# Reading a minibinder's interface with a Bacteroidota virulence factor

The target is a virulence factor from Bacteroidota.

Target sequence: MLSATSLFSKAQELPLKTWKGNDRNPLVLYISGDGGFNTFTNGFCASVNKKGYTVTALNSRSYFWSKISPEQAAAAISAYIDDAFKSRAGQQLILLGYSFGGDVSPFIINRLSASAKKHLASVILMDPSTSTDFEIHVSDMWGKPKKRSMDVIAEINKMGNHKTAIILGEDGKDFPLRSVSLKNFRSERLPGGHHFAGNTDGLAATIQKYM

Starting binder sequence: SKEDEEILKELSKYPLSELLSLVKEAVDSGDERLFSIVVAAIKKKFGSFESFFNFMLKFAEKNFDDKKKKQFAFFFLDFADQNGLMDYVKLRRN

Predicted starting complex, target first:
């Protein structure tokens, strides 16, 4: 018989950081890349917050250090969303996934509880890749990146009618936008590579169009 | 911090072999603060970031199992980020 603690993914302690904004605006849930709360993420989240949004960032380096199932991640994030919206005037959620966070976001979105999913107004995927296994890997530092077991494009194509944007850096030119079949989908390519040349204020202004 | 700068000055006097032993200790214990200071001291012994970076990668490959290489890699990535060196470190995901 499995232990009760291994079966209960109640509001697991998610490694979160929050920049408080105006509660009448949508809540931005940002899922970081494998750099965690690095200079780019701190700068970008601050820039979005400066536009009036509360930004809650999930530290993917910490949370996905060991493999986590999509079901477990979605359950924990659903519980967070349910709890966060008990006390807000603004009832809309923007889910923003950067890099690794963009890879896992479609799988999480498609497994959100009905109560959590009702808040989801917009999805923004920033410089995603085409595969993941819900675990942080360092393949870029030690050699060639490896194709992982879960197909990001196929999962994106299951994401219903949510307003969705895919924002690509220069290094993302291999991302197969032609294979994306979502009806309510836009894309934009920006200069400056994977960190968009550190222009986090400009990036926040650009992505605000898709919020 | 001022304390970290003072520790860095003192560690900069140590031979490379002793600094590398401290890197192993920092990775084994998960001590990112120690890692950052010791790696800064090691970097001073190299004439270029490229030679320092390649040396540290080879050192990690020889000296750590896969789990500790992962800890090393992310401690090193944080070091590069905090010191404005990310342009020299290629980070890529699947």
């Amino acid at each position: 018989m499995l232990s009760a603690t291994s079966l209960f993914s109640k509001a697991q302690e998610l490694p979160l950081k929050t920049w408080k904004g105006n509660d009448r605006n949508p809540l931005v849930l940002y899922i970081s890349g494998d750099g965690g709360f690095n200079t780019f993420t701190n700068g970008f989240c601050a820039s979005v917050n400066k536009k009036g949004y509360t930004v809650t960032a999930l530290n993917s380096r910490s949370y996905f250090w060991s493999k986590i199932s999509p079901e477990q991640a979605a359950a924990a994030i659903s519980a967070y969303i349910d709890d966060a919206f008990k006390s807000r005037a603004g009832q809309q959620l923007i889910l923003l996934g950067y890099s690794f966070g963009g890879d896992v976001s479609p799988f999480i979105i498609n497994r959100l509880s009905a109560s959590a999913k009702k808040h989801l107004a917009s999805v923004i995927l920033m410089d995603p890749s085409t595969s993941t296994d819900f675990e942080i890997h360092v393949s870029d530092m030690w050699g060639k990146p490896k194709k992982r077991s879960m197909d990001v494009i196929a999962e994106i194509n299951k994401m219903g009618n949510h307003k969705t944007a895919i924002i690509l850096g220069e290094d993302g030119k291999d991302f197969p936008l032609r294979s994306v079949s979502l009806k309510n989908f836009r894309s934009e390519r920006l200069p400056g590579g994977h960190h968009f040349a550190g222009n986090t204020d400009g990036l926040a202004a650009t992505i605000q169009k898709y919020m | 911090s001022k304390e970290d700068e003072e520790i860095l000055k003192e560690l900069s006097k140590y031979p490379l072999s002793e600094l590398l032993s401290l890197v192993k200790e920092a990775v084994d214990s998960g001590d990112e603060r120690l890692f950052s200071i010791v790696v800064a001291a090691i970097k001073k012994k190299f004439g270029s970031f490229e030679s320092f970076f390649n040396f540290m990668l080879k050192f990690a490959e020889k000296n750590f199992d896969d789990k500790k290489k992962k800890q090393f890699a992310f401690f090193f990535l944080d070091f590069a980020d905090q010191n404005g060196l990310m342009d020299y470190v290629k980070l890529r995901r699947n």

Nothing here is measured: every structure and outcome is a computed prediction.

## The binder's helical face

Q: Is F74H/K90M predicted to be favourable or unfavourable for binding?

A: Unfavourable, so the starting design remains the parent. The binder's Phe74, in helix 5, rests against target Asp34, Arg61, Trp65 and Ile136. Of these, histidine keeps Trp65 and hydrogen-bonds to Arg61. The binder shifts, and Met90 in its tail meets target His194 and His195. A polar ring probably suits this largely hydrophobic patch less well, though neither swap is tested alone.

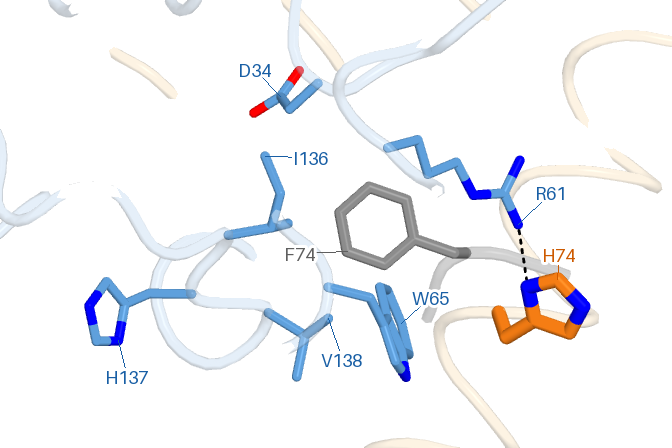
F74H beside target Asp34, Arg61, Trp65 and Ile136, with the old side chain gray, the new one orange and target residues blue. In every panel, a dashed line is a polar contact in that particular model; the text counts only contacts that most of the models share.

Q: Is modelled binding preserved, improved or reduced following E61Y?

A: Preserved, and the parent stays. Binder Glu61, in helix 4, only grazes target Trp142. Tyrosine lies against that ring, but binder Leu57 and Phe72 lose touch with it, so gain and loss may cancel.

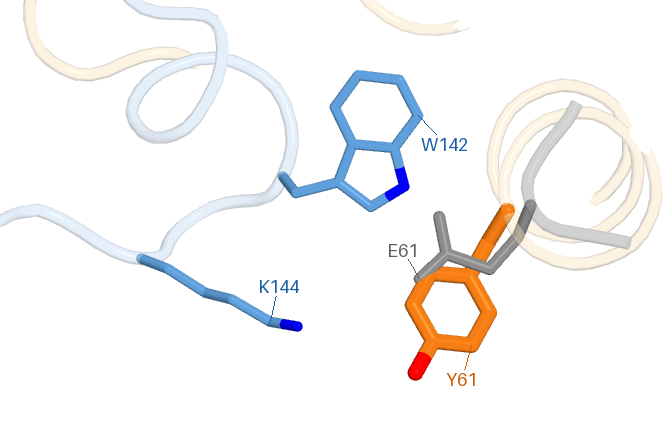
E61Y with target Trp142 and Lys144.

Q: What does F74L/L91F do to the predicted interaction?

A: Nothing notable; the interaction holds, and the parent is kept. Binder Leu74 retains target Arg61 and Trp65, trading Asp34 and Ile136 for Val138. In the binder's tail, Phe91 reaches target Met141, whereas leucine just brushes Asp140. This suggests that position 74 can manage without a ring if it stays hydrophobic.

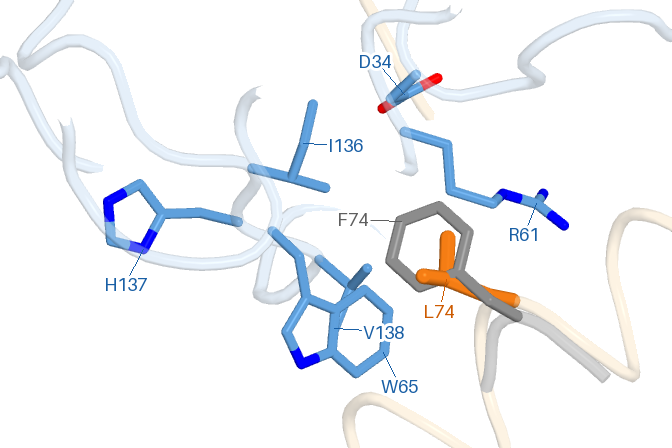
F74L among target Arg61, Trp65, Ile136 and Val138.

Q: Is D81T expected to make this a weaker binder?

A: Yes, weaker in the model, and it is dropped. Asp81, in binder helix 5, hydrogen-bonds to both backbone and side chain of target Thr39. The uncharged threonine bonds to target Arg61 instead, and the binder moves. The carboxylate seems to help hold the helix in place.

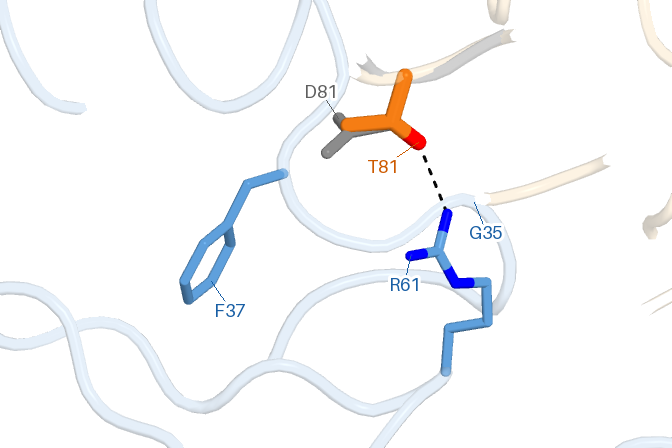
D81T near target Gly35, Phe37 and Arg61, with the old binder laid onto the new pose.

## Helix 5 and the tail

Q: Is the computed effect of Q71I/R93N on affinity positive, negative or null?

A: Positive, and this mutant becomes the parent. In binder helix 5, Ile71 settles against target Trp65, which glutamine hardly reaches. The tail's Asn93 gives up arginine's contacts with target Ser99 and Phe100 and only skims Asp34, His194 and His195. Better hydrophobic cover for the tryptophan is a plausible cause, but the credit belongs to the pair.

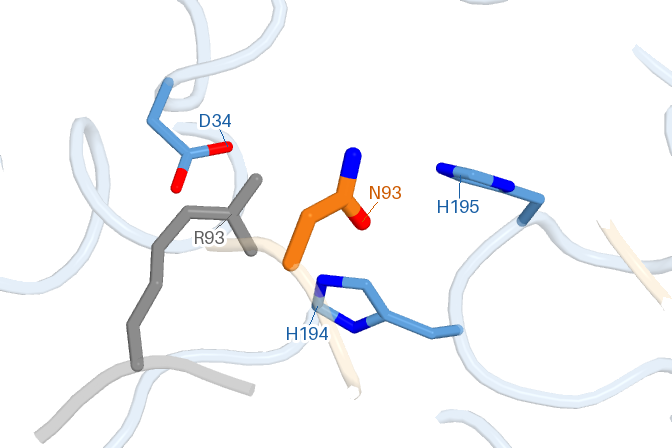
R93N near target Asp34, His194 and His195, with the old binder laid onto the new pose.

Q: For predicted binding, is F74R/L91M an upgrade or a downgrade?

A: A large downgrade, so it is discarded. Binder Arg74 keeps only target Trp65 from phenylalanine's broad footprint, while binder Met91 holds target Met141 and adds Asp34. The binder shifts, and its Lys70 lets go of target Ile136. A charge probably fits poorly where the phenyl ring sits.

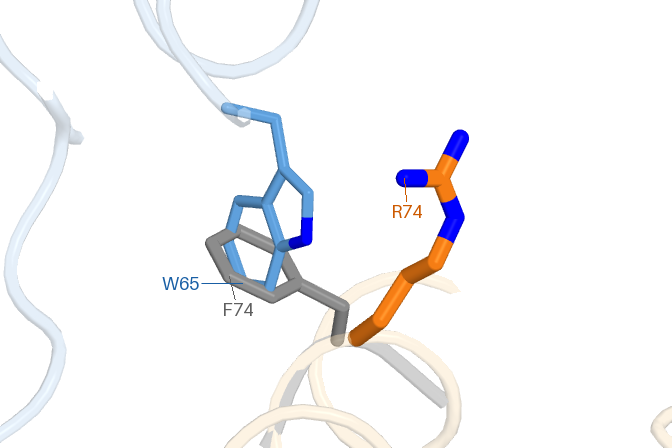
F74R beside target Trp65, with the old binder laid onto the new pose.

Q: Does the model find D81W/L91M/N93H favourable or unfavourable for binding?

A: Strongly unfavourable, and the parent stands. The mutant cannot be placed reliably, so its contacts are unknown. Tryptophan removes the binder carboxylate that grips target Thr39, a reasonable suspect given D81T, although the tail swaps may contribute.

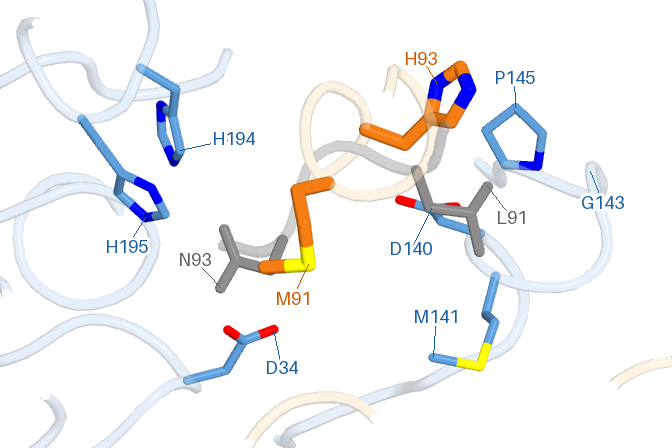
N93H and L91M near target Asp34, Met141, His194 and His195, with the mutant laid onto the parent's pose.

Q: Following A73Y/D78T/R92H, is predicted binding preserved, improved or reduced?

A: Greatly reduced, and no swap is kept. The small Ala73 of binder helix 5 tucks against target Val138, Met141 and Trp142; tyrosine loses Met141, and the binder is displaced. Binder Thr78 replaces a salt bridge to target Arg61 with a hydrogen bond, and the tail's His92 loses a faint contact with target Asp140. Crowding and lost charge pairing could both matter.

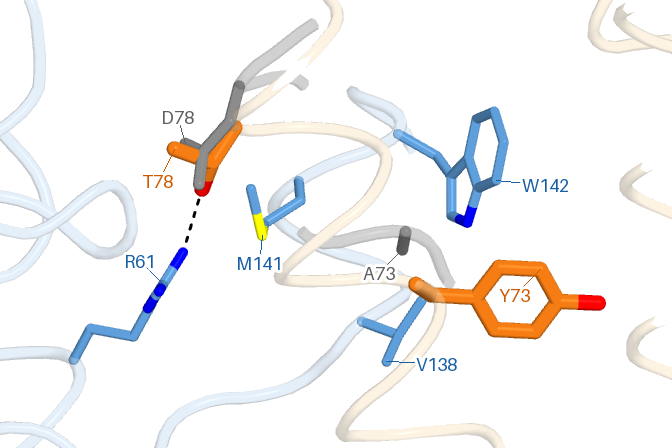
A73Y and D78T with target Arg61, Val138, Met141 and Trp142.

Q: What is K69I/K70Y/D81T expected to do to the interaction?

A: It loosens the modelled interaction severely, so the parent stays. No trustworthy complex emerges. In the parent's helix 5, Lys69 leans on target Trp142, and Lys70 hydrogen-bonds to the backbone of target Trp65 and Ile136. Tyrosine is unlikely to reproduce those bonds, and D81T already fares badly alone, but the blame cannot be divided.

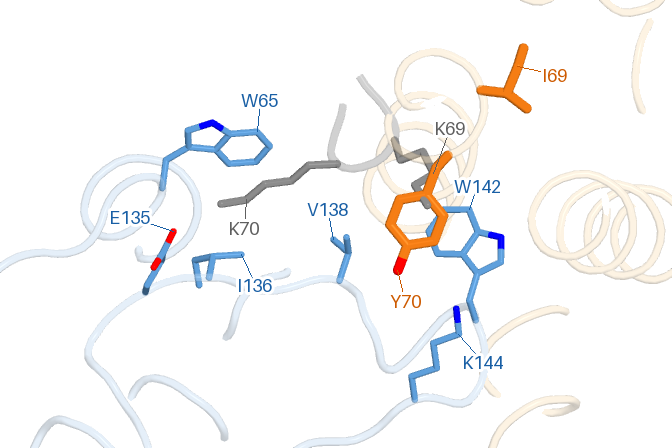
K70Y and K69I near target Trp65, Glu135, Ile136 and Trp142, with the mutant laid onto the parent's pose.

Q: Does L77F/D78S/L91M make this a weaker binder in the prediction?

A: Yes, it is predicted to be far weaker and is set aside. The parent's Leu77 and Leu91 both touch target Met141, and its Asp78 pairs with target Arg61. Serine cannot form that salt bridge and phenylalanine may crowd the methionine, but with no dependable placement these remain guesses.

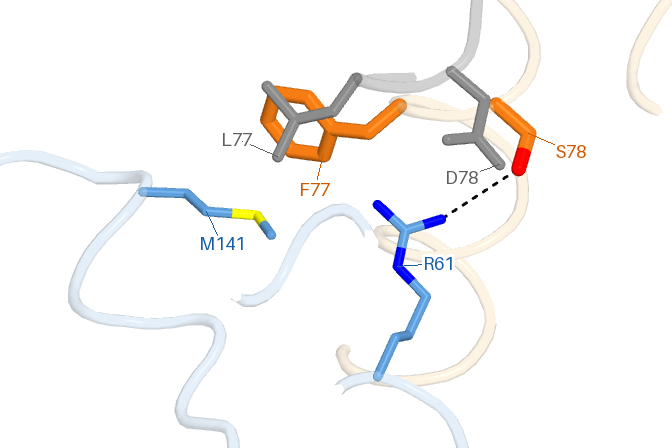
L77F and D78S with target Arg61 and Met141.

## The binder's loops and helices

Q: Is the predicted effect of G30L/F76L/N93R on affinity positive, negative or null?

A: Positive, and all three swaps pass into the new parent. Binder positions 30, in a loop, and 76, in helix 5, have no lasting target contact before or after. The restored Arg93 lightly touches target Asp34, Ser99, Ser129 and His194, replacing asparagine's equally faint contacts. The contacts do not explain this gain.

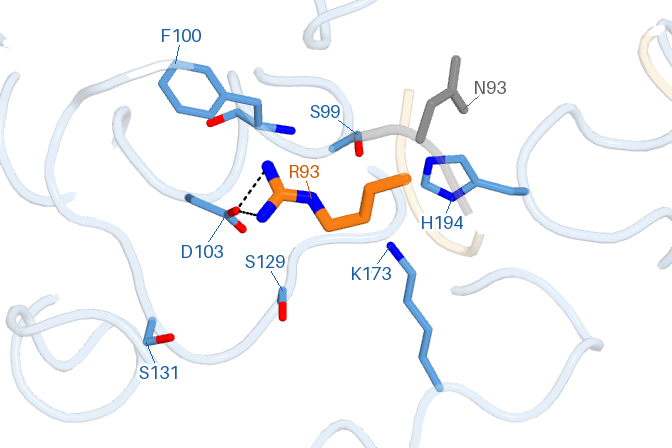
N93R near target Ser99, Asp103, Ser129 and His194.

Q: Is L22I/F74K/N94R an upgrade or a downgrade for modelled binding?

A: A steep downgrade, leaving the parent unchanged. Binder position 22, in helix 2, makes no steady target contact either way, and the binder's last residue moves from target Asp34 to Ser129. Binder Lys74 keeps only target Trp65 as the complex rearranges. The likeness to F74R points to lost hydrophobic packing.

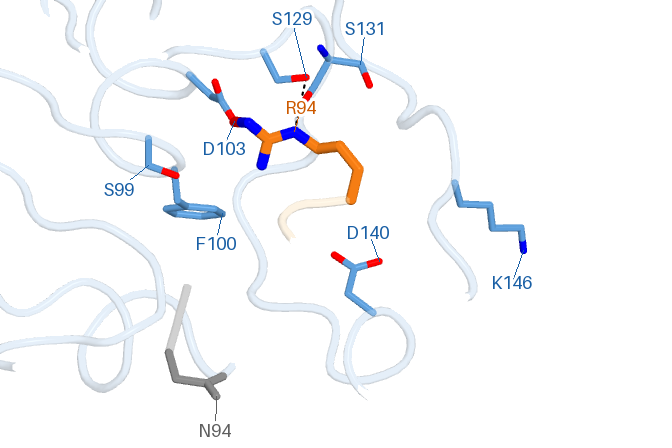
N94R near target Ser99, Ser129 and Asp140, with the old binder laid onto the new pose.

Q: Is K70M/F74T computed to be favourable or unfavourable for binding?

A: Very unfavourable, and it is dropped. Binder Met70 still touches target Val138, but it lacks lysine's amino group and loses both the backbone hydrogen bonds and a salt bridge to target Glu135. The short Thr74 reaches only target Trp65, and the binder slides. Either loss could be costly.

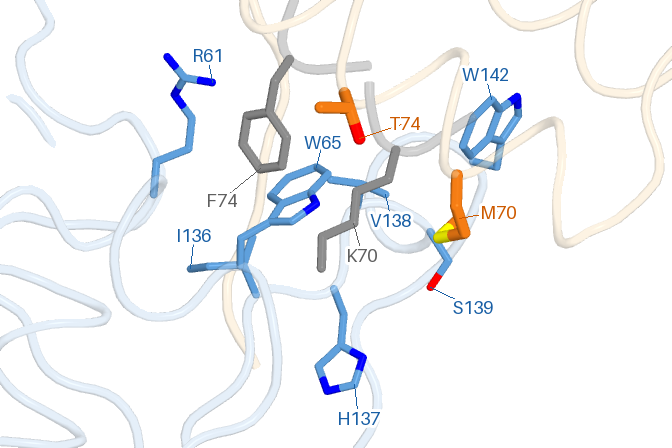
K70M and F74T among target Arg61, Trp65, Ile136 and Val138.

Q: Is binding expected to be preserved, improved or reduced following D81Y?

A: Sharply reduced in the prediction, so the parent stays. This swap alone leaves the model unable to settle on a complex. Threonine, tryptophan and tyrosine at binder position 81 all accompany losses, suggesting that aspartate's hydrogen bonds to target Thr39 are hard to replace.

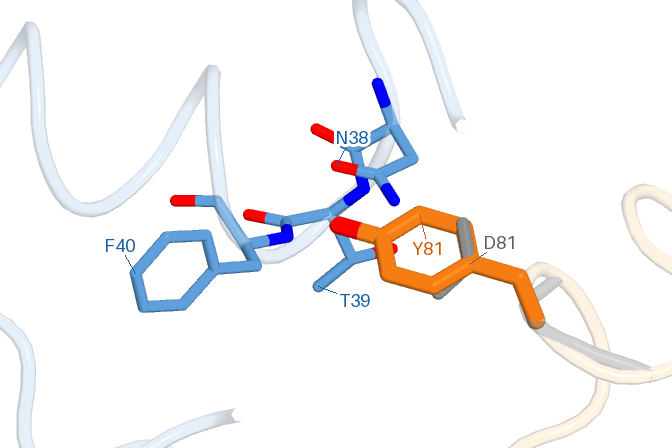
D81Y near target Asn38, Thr39 and Phe40, with the mutant laid onto the parent's pose.

## The tail and helix 4

Q: What does N94K do to the modelled interaction?

A: It tightens the predicted interaction, and this mutant becomes the parent. The binder's terminal Asn94 simply rests on target Asp34. Lysine keeps that contact, forms salt bridges with target Asp34 and Asp140, and hydrogen-bonds through its backbone to target His195. Binder Arg92 also gains a hydrogen bond to the backbone of target Asp171. The added positive charge appears to fasten the tail to an acidic surface.

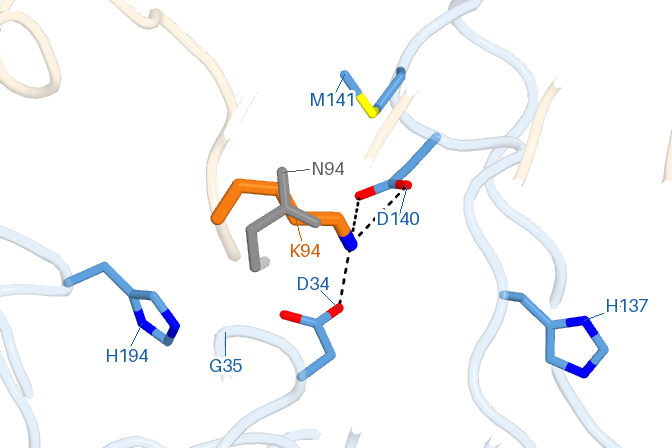
N94K with target Asp34, Asp140 and His194.

Q: For computed binding, is L30T/L57Q/E61A an upgrade or a downgrade?

A: A major downgrade, and it is not kept. In binder helix 4, Gln57 still meets target Trp142 but loses leucine's contact with Met141 and its backbone hydrogen bond to Trp142. Binder Ala61 gives up target Trp142 and a salt bridge to Lys144, while position 30 stays out of steady contact. The binder shifts, probably because helix 4 has lost much of its hold.

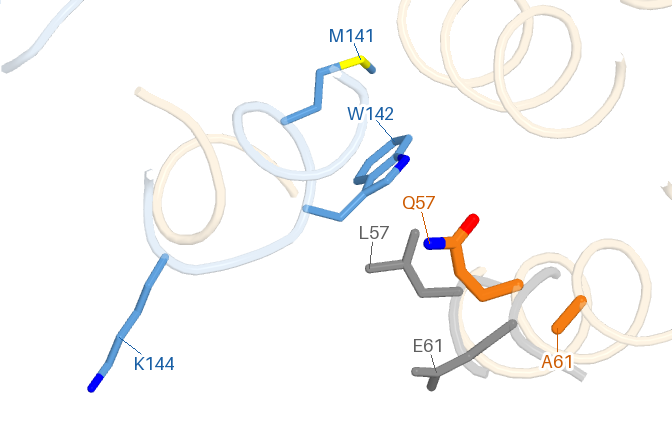
L57Q and E61A with target Met141, Trp142 and Lys144.

## The whole interface

The best design carries G30L/Q71I/F76L/N94K. It is predicted to bind far better than the start, with a confidently modelled interface.

Its sequence: SKEDEEILKELSKYPLSELLSLVKEAVDSLDERLFSIVVAAIKKKFGSFESFFNFMLKFAEKNFDDKKKKIFAFFLLDFADQNGLMDYVKLRRK

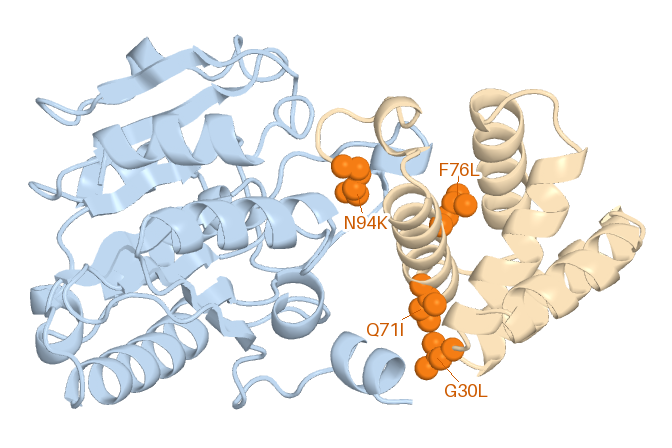
The final complex, with the target pale blue, the binder pale orange and side chains that differ from the start as orange spheres.

The predictions favour a binder whose helix 5 covers target Trp65, Ile136, Val138, Met141 and Trp142. That means phenylalanine at binder position 74 (leucine may serve), isoleucine at 71, a small residue at 73 and leucine at 77, supported by Leu57 and Glu61 from helix 4. Around this patch they favour polar anchors: binder Lys70 for the target's loop backbone and Glu135, binder Asp78 for target Arg61, and binder Asp81 for target Thr39.

They also favour a basic tail. Lys94 pairs with target Asp34 and Asp140, and in the best design binder Arg92 and Arg93 pair with target Asp174 and Asp103, respectively.

The predictions argue against polar or charged residues at binder position 74, bulk at 73, stripping helix 4 of its contacts, and removing the charges at 70, 78 or 81. The preferences for Asp81 and Lys94 rest on single swaps; the others are inferred from combined swaps and modelled contacts.